# An antibody Fv against a bacterial Ner domain

The starting design was an antibody Fv modelled against a bacterial Ner winged helix-turn-helix DNA-binding domain-containing protein. It sat across a short target loop and the helices nearby.

Target sequence: MMQQDWHPADIIAALKKRGTSLAAVSRNAGLASSTLTNALNRRWPKGERLIAEALGIAPEQIWPSRYR

Starting design: VH: EVQLVQSGAEVKKPGASVKVSCKASGYTITDHIHHWVRQAPGQGLEWIGYINLFLDRITYRRKFQGRVTMTADTSTSTVYMELSSLRSEDTAVYYCARQAYPVTIDILDIYWGQGTLVTVSS VL: DVQVTQSPSSLSASVGDRVTITCRSSQSIEDPDEPNVVSWYLHKPGKAPQLLIYENSNRASGVPDRFSGSGSGTDFTLTISSLQPEDFATYYCQQQYGGKMTFGQGTKVEIK

In silico complex, binder last:
Amino acid sequence: MMQQDWHPADIIAALKKRGTSLAAVSRNAGLASSTLTNALNRRWPKGERLIAEALGIAPEQIWPSRYR
Amino acid sequence: EVQLVQSGAEVKKPGASVKVSCKASGYTITDHIHHWVRQAPGQGLEWIGYINLFLDRITYRRKFQGRVTMTADTSTSTVYMELSSLRSEDTAVYYCARQAYPVTIDILDIYWGQGTLVTVSS
Amino acid sequence: DVQVTQSPSSLSASVGDRVTITCRSSQSIEDPDEPNVVSWYLHKPGKAPQLLIYENSNRASGVPDRFSGSGSGTDFTLTISSLQPEDFATYYCQQQYGGKMTFGQGTKVEIK
Repeated sequence: MMQQDWHPADIIAALKKRGTSLAAVSRNAGLASSTLTNALNRRWPKGERLIAEALGIAPEQIWPSRYR
Repeated sequence: EVQLVQSGAEVKKPGASVKVSCKASGYTITDHIHHWVRQAPGQGLEWIGYINLFLDRITYRRKFQGRVTMTADTSTSTVYMELSSLRSEDTAVYYCARQAYPVTIDILDIYWGQGTLVTVSS
Repeated sequence: DVQVTQSPSSLSASVGDRVTITCRSSQSIEDPDEPNVVSWYLHKPGKAPQLLIYENSNRASGVPDRFSGSGSGTDFTLTISSLQPEDFATYYCQQQYGGKMTFGQGTKVEIK
């Protein structure tokens, strides 16, 4: 039942392994390159969905603590 | 299948406004970004702005700020661009384009409408 | 707003030629938090623009290997290694910065 949120470094690394980046996902959403970094630092459901979709997993798998 | 069907050609006088529609089918418009791009005769492509219905964000190129308004009607799956205070240099083909929702690294594939010719003449 | 300038405005070439098109950003001092990022499009009259290169150097899906993109900072290049008959078109670079997009003026590649 208890799962840990992914460390931001693991999120960034996972995106890189899939041939993308947090900056690229941000730009593809029409945002400035650095804007999706906000989802690493605080709750932002739509930003979290963008990252999760780029990783091919559900957002609650990345941030279990945010979706209880 | 994704389709974007735009309203028909328009002839306007200087100083008037035009509102171009872009009716979408095959997807939910509130999950996407819709760009507007124009091409004047003998000129290149010019980005006007986008409406991001997923994030509730609208962004215009500064050149058009104050003259352009982008809106959407979710009940008709239609996005709109209105350009006011028309000048002869606004004569162009206006395109709507839906940005593919960003799931993969190839997400810059864009689905384009057929274009709407707007002619501004006396 | 950031602007991009393409060179040349047009060129004439033969099938098999190597073609190089350049794109320069008006952002002369690169923002460390938002690097200059360019895409390249192909556009033929009566057809929708086609994405060729994104993120400076990545080919879009289905784009032939003869198309390559390079560059960073303020200067970017599209290269067609061996021009084919279907490649006679107008090419646009497009920069994205701060959530806004800007197209270059276009480069028309014509048959010699």

Residues are numbered sequentially along each chain, and those marked VH or VL belong to the binder. CDR-H2 lay against target Ala29 to Leu31 and reached the helix bearing Lys46. CDR-H3 touched target Thr20, Asn28, Leu50 and Glu53, while VL gathered around target Arg27.

All structures were predicted, and each effect came from comparing computed interfaces, with nothing measured. Each mutant was made from, and judged against, the best design so far, called the reference.

## The target helices and the loop between them

The swap VH p.Phe54Val ranked worse than the reference. This CDR-H2 phenylalanine had rested against target Lys46, Arg49 and Leu50, with a backbone hydrogen bond to Lys46. The mutant could not be placed reliably, but valine was probably too short to cover that surface.

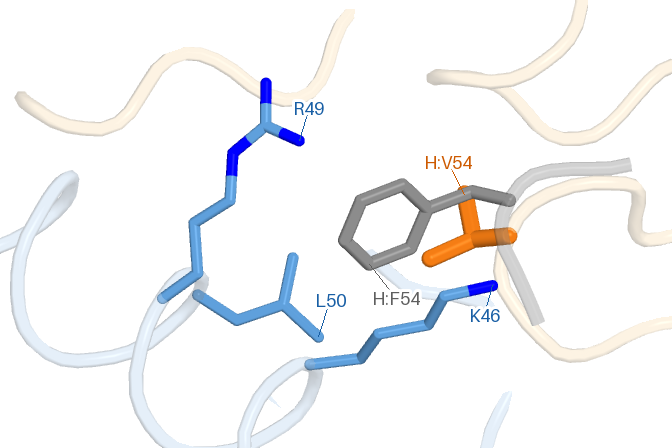
VH p.Phe54Val is laid onto the earlier pose by target Lys46, Arg49 and Leu50, with the old side chain gray, the new orange and the target blue. These views use one predicted model apiece and draw its polar contacts as dashes; a bond that most other predictions lack is treated as absent in the text.

For VH p.Ile105Tyr, predicted binding was up. The CDR-H3 isoleucine had touched target Thr20, whereas tyrosine found no steady partner, so the contacts did not explain the gain. This mutant became the reference.

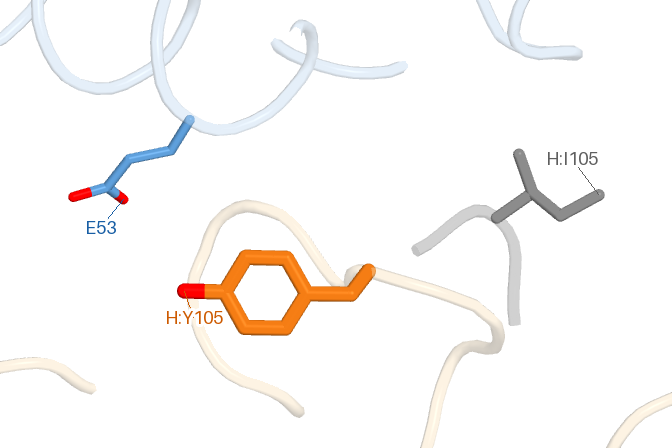
VH p.Ile105Tyr appears near target Glu53, with the old binder laid onto the new pose.

The mutant combining VH p.Asn52Arg, VL p.Glu34Tyr and VL p.Gly98Leu was expected to bind far less avidly than the reference. VH Asn52 had hydrogen-bonded to the backbone of target Ala29, VL Glu34 had bonded to target Ser33, and VL Gly98 had grazed target Ala32. No dependable pose emerged. The larger side chains may have crowded this stretch, though none could be blamed individually.

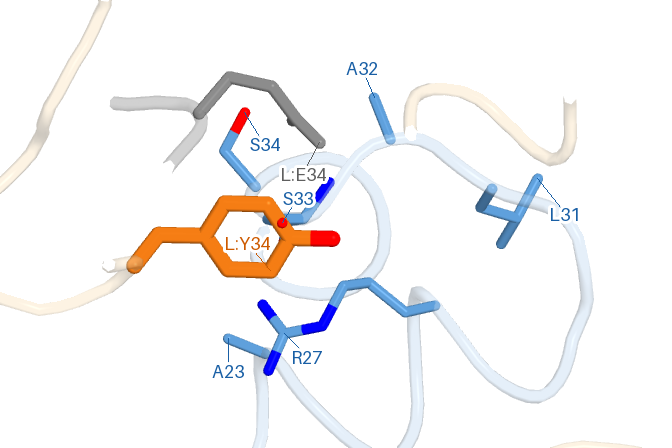
VL p.Glu34Tyr is laid onto the earlier pose near target Ala32, Ser33 and Ser34.

## CDR-H3 and the Glu53 helix

Under VH p.Tyr101Ile, predicted affinity fell sharply. The tyrosine had leaned on target Glu53, and the mutant's position was uncertain. In this version of the loop, a smaller aliphatic side chain apparently could not replace the ring.

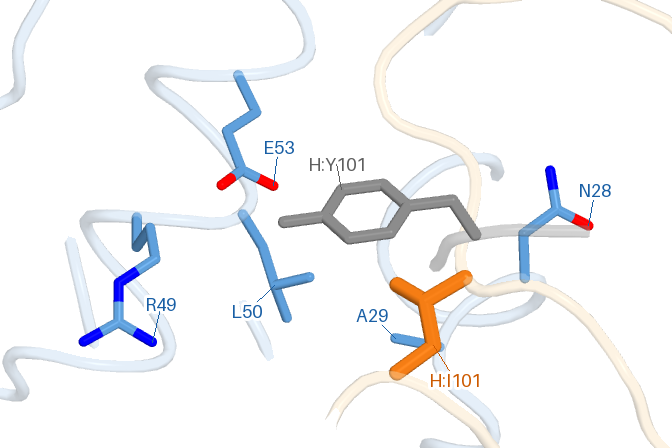
VH p.Tyr101Ile is shown with target Asn28, Ala29, Leu50 and Glu53.

In the variant joining VH p.Tyr101Ile with VH p.Asp106Gly and VL p.Met101Tyr, modelled binding was stronger than in the reference. VH Ile101 gave up target Glu53 and lightly touched Asn28, Ala29 and Leu50. VL Tyr101 brushed target Arg27 and Gly30, where methionine had made no steady contact. VH position 106 had no lasting partner before or after, and VH Leu55 lost target Lys46.

Since the isoleucine swap had done badly alone, its effect evidently depended on one or both companions, perhaps because glycine loosened CDR-H3. All three swaps were carried forward.

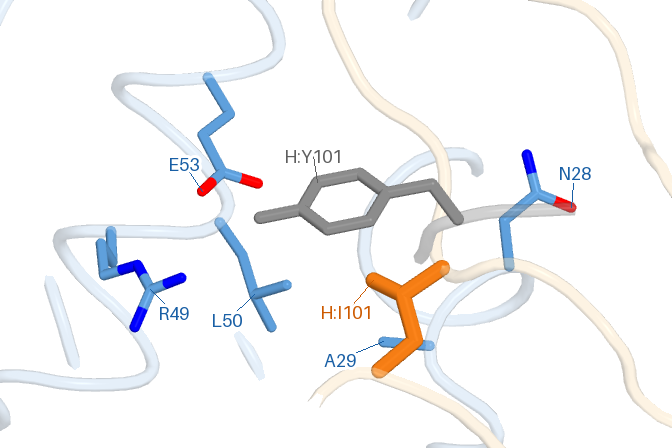
VH p.Tyr101Ile is shown in the combined mutant with target Asn28, Ala29, Leu50 and Glu53.

## The target stretch from Arg27 to Leu31

With VH p.Arg57Phe, VL p.Val37Trp and VL p.Tyr101Gln included, the binder was predicted to fall far short of the reference. VH Arg57 had lain against target Leu31 and VL Val37 against target Arg27, which VL Tyr101 also skimmed. Tryptophan may have been too bulky for the valine's place, but simultaneous swaps and an unresolved pose left the cause open.

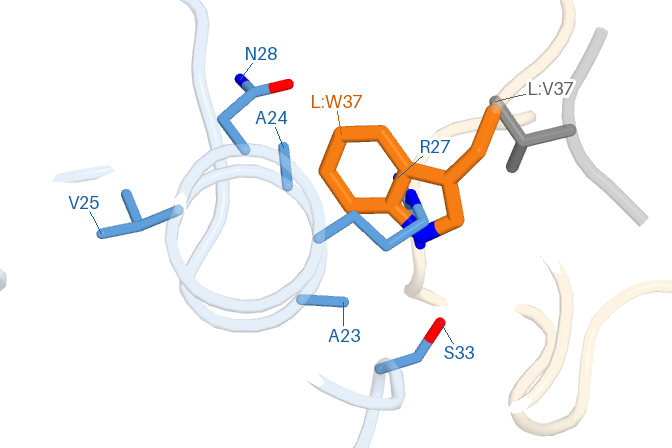
VL p.Val37Trp is laid onto the earlier pose near target Ala24, Arg27 and Asn28.

The pair VH p.Asp56Ser and VH p.Gln99Gly ranked far below the reference. VH Asp56 had only just reached target Lys46, while VH Gln99 had hydrogen-bonded to the backbone of target Asn28. Removing the glutamine amide was a plausible cause, although it was not tested alone and the mutant had no trustworthy placement.

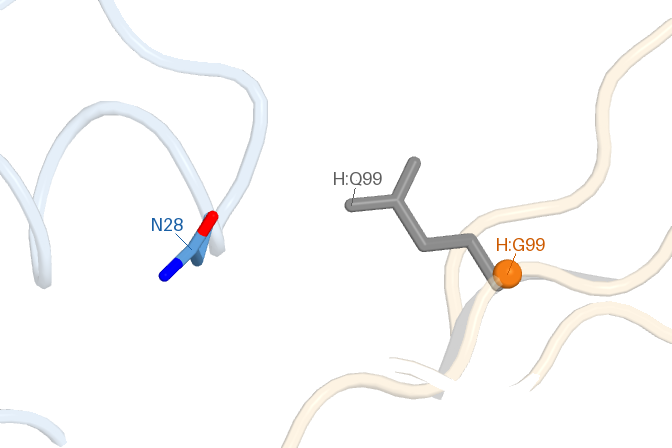
VH p.Gln99Gly is laid onto the earlier pose beside target Asn28.

For VH p.Tyr50His, predicted binding was about flat. Histidine still covered target Gly30 but lacked tyrosine's hydrogen bond to its backbone, while VH Leu55 regained target Lys46. Either a ring sufficed at this CDR-H2 position or the changes may have offset each other. The reference kept tyrosine.

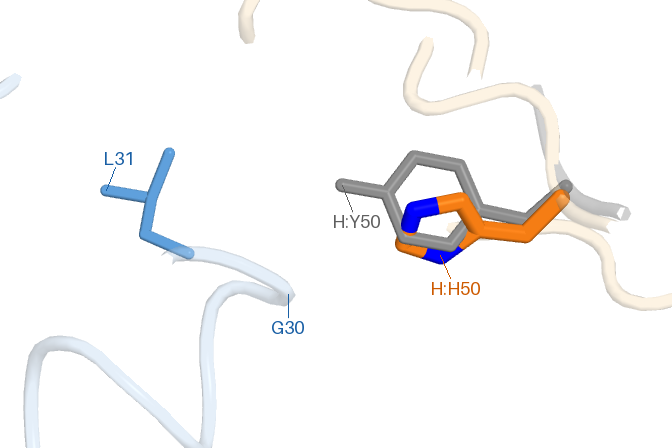
VH p.Tyr50His is shown beside target Gly30 and Leu31.

## The CDR-H3 tip and CDR-L1

The VH p.Thr104His mutant was expected to bind much as the reference did. Threonine had scarcely reached target Arg18, and histidine held no steady contact, suggesting that little was at stake in this loop arrangement. Threonine stayed.

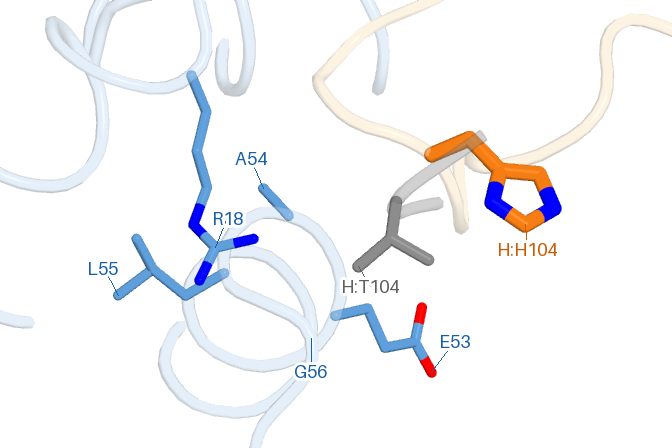
VH p.Thr104His is shown with target Arg18, Glu53 and Ala54.

Under VH p.Ala100Lys and VL p.Pro35Glu, predicted affinity rose sharply. The CDR-L1 proline had merely grazed target Arg27 and Ser33, but glutamate lay along Arg27 and formed a salt bridge, adding a negative partner alongside VL Glu55. VH Lys100 lost alanine's faint touch on target Asn28.

Elsewhere in CDR-H3, VH Pro102 now met target Leu50, VH Thr104 hydrogen-bonded to target Glu53, and VH Tyr105 bonded backbone to backbone with target Ala54. Both charge pairing and a reseated loop may have helped, but neither swap was isolated. Both entered the reference.

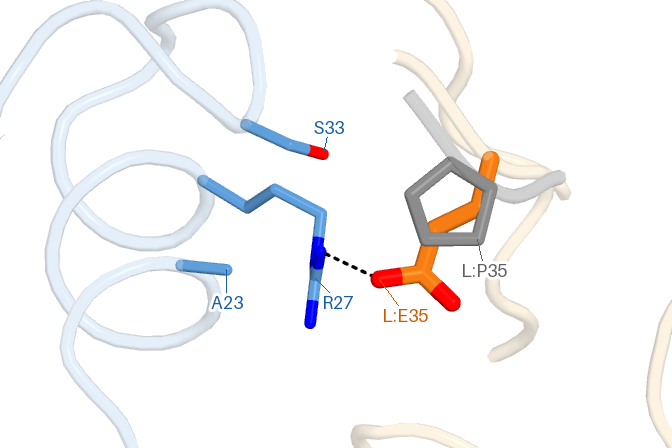
VL p.Pro35Glu is shown with target Ala23, Arg27 and Ser33.

## CDR-H2 and CDR-H3 along the helical face

In the variant carrying VH p.Phe54Glu, VH p.Ile107Asn and VL p.Glu34Phe, modelled binding was far weaker than in the reference. VH Glu54 traded aromatic packing for a salt bridge to target Arg49, but sat near the like charge of target Glu53. VH Asn107 lost a backbone hydrogen bond to target Asn28, and VL Phe34 kept target Ala32 but could not bond to Ser33.

The newly gained CDR-H3 contacts also vanished. Fresh packing of VH Leu55 on target Leu50 and VH Tyr105 on target Gly19 apparently could not repay these combined losses.

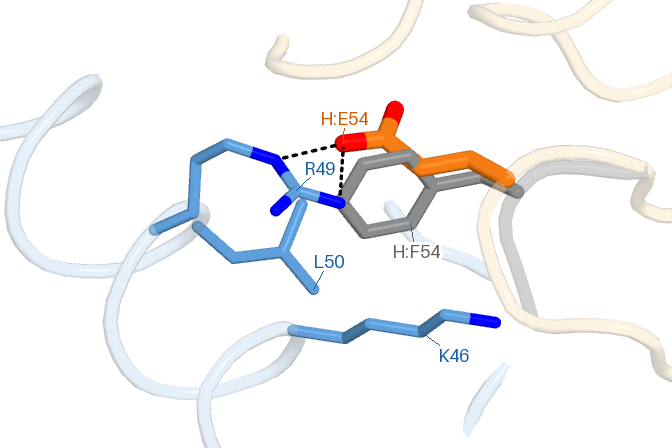
VH p.Phe54Glu is shown with target Lys46, Arg49 and Leu50.

With VH p.Thr104Glu, VH p.Tyr105Ile and VL p.Gln96Arg included, the binder was predicted to underperform the reference by a wide margin. VH Glu104 lost the hydrogen bond to target Glu53, a fellow acid. VH Ile105 still touched target Arg18 but bonded to neither it nor Ala54. VL Arg96 remained against the positive target Arg27, shifting its hydrogen bond from that residue's backbone to Leu31's.

Although VL Asp33 gained target Ser34, VH Tyr50, Arg57 and Ile107 lost contacts with target Gly30, Leu31 and Asn28, respectively, suggesting a broad disturbance.

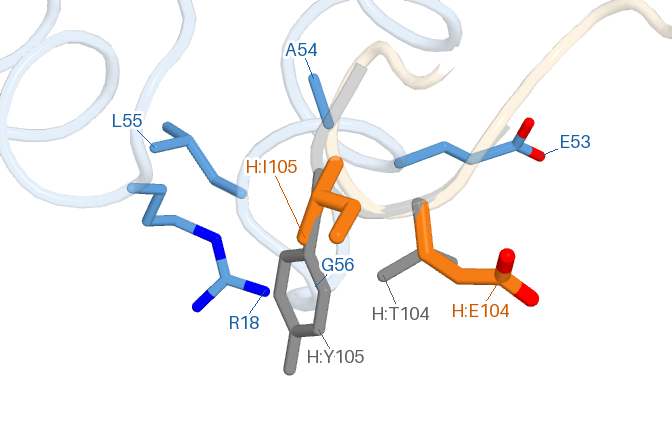
VH p.Tyr105Ile and VH p.Thr104Glu are shown with target Arg18, Glu53 and Ala54.

The swap VH p.Phe54Asp ranked far worse than the reference. Aspartate formed a salt bridge with target Arg49, and VH Leu55 reached target Leu50. However, the ring's contacts disappeared, VH Pro102 left target Leu50 and Glu53, and VH Thr104 lost its bond to the latter. Together with the valine and glutamate mutants, this suggested that the site favored a broad nonpolar surface over a small or acidic side chain.

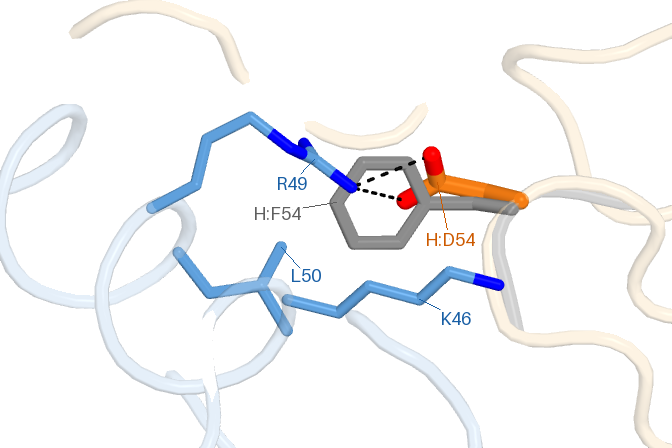
VH p.Phe54Asp is shown with target Lys46, Arg49 and Leu50.

The mutant with VH p.Ile101Val, VH p.Tyr105Trp and VL p.Gly98His was expected to bind about as avidly as the reference. Valine preserved the packing against target Ala29. Tryptophan still lay on target Arg18, without tyrosine's hydrogen bond to it, and kept the backbone bond to Ala54. Histidine met target Ala32 more fully than glycine had. The contacts seemed largely conserved, and the reference was retained.

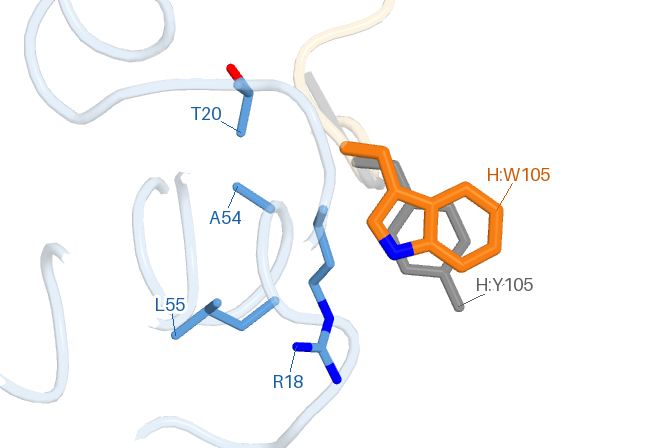
VH p.Tyr105Trp is shown with target Arg18, Thr20 and Ala54.

In the VH p.Leu55Asn and VH p.Asp56Gln variant, computed binding was far weaker than in the reference. Leucine had spanned target Leu31 and Lys46, whereas asparagine only skimmed Gly30 and Leu31. Glutamine lost aspartate's slight touch on target Lys46. VH Ile33 and Tyr50 also released target Ala29 and Gly30, although VH Thr104 and Tyr105 gained contacts around target Glu53 and Gly56. Replacing leucine with a polar amide may have unseated CDR-H2, but the swaps were not separated.

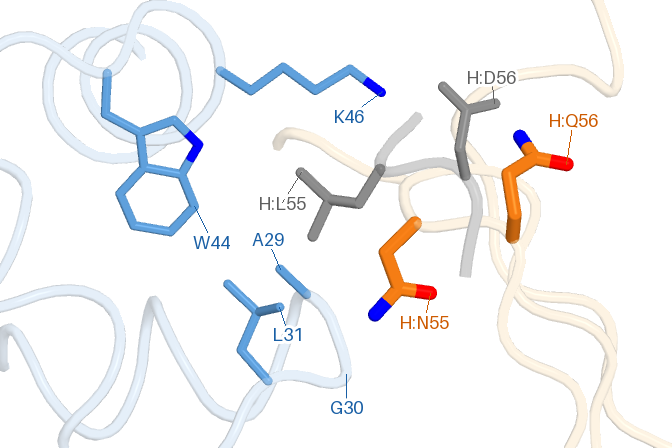
VH p.Leu55Asn and VH p.Asp56Gln are shown with target Gly30, Leu31 and Lys46.

## The whole interface

The best design carried VH p.Ala100Lys, p.Tyr101Ile, p.Ile105Tyr and p.Asp106Gly, with VL p.Pro35Glu and p.Met101Tyr. It ranked far above the start, and its interface was confidently predicted.

Final design: VH: EVQLVQSGAEVKKPGASVKVSCKASGYTITDHIHHWVRQAPGQGLEWIGYINLFLDRITYRRKFQGRVTMTADTSTSTVYMELSSLRSEDTAVYYCARQKIPVTYGILDIYWGQGTLVTVSS VL: DVQVTQSPSSLSASVGDRVTITCRSSQSIEDPDEENVVSWYLHKPGKAPQLLIYENSNRASGVPDRFSGSGSGTDFTLTISSLQPEDFATYYCQQQYGGKYTFGQGTKVEIK

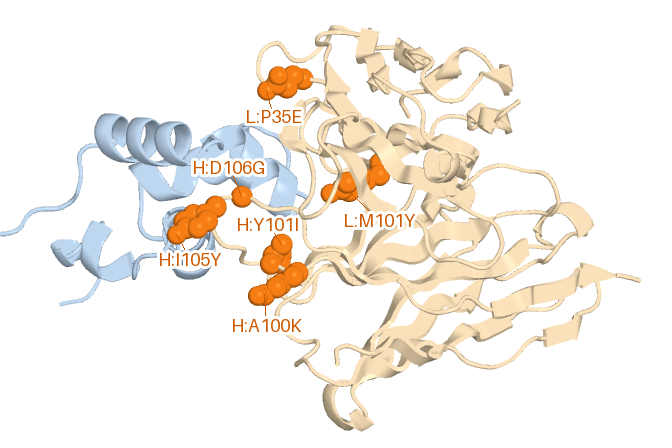
The whole final complex shows the target in pale blue, the binder in pale orange and side chains differing from the start as orange spheres.

The predictions most clearly favored an aromatic ring at VH 54, against target Lys46, Arg49 and Leu50. With less certainty, because the swaps came in groups, they favored nonpolar leucine at VH 55, hydrogen-bonding side chains at VH 99, VH 104 and VL 34, and an acid at VL 35 facing target Arg27, with compact VL Val37 and neutral VL Gln96 nearby. VH 105 suited an aromatic residue, VH 50 accepted tyrosine or histidine, and VH 101 accepted an aliphatic residue only alongside other changes.

They disfavored shrinking VH 54 or trading its packing for a salt bridge. They also argued against combinations that stripped hydrogen bonds from CDR-H3, brought like charges near target Glu53 or Arg27, or put bulky residues at VH 52 or VL 37.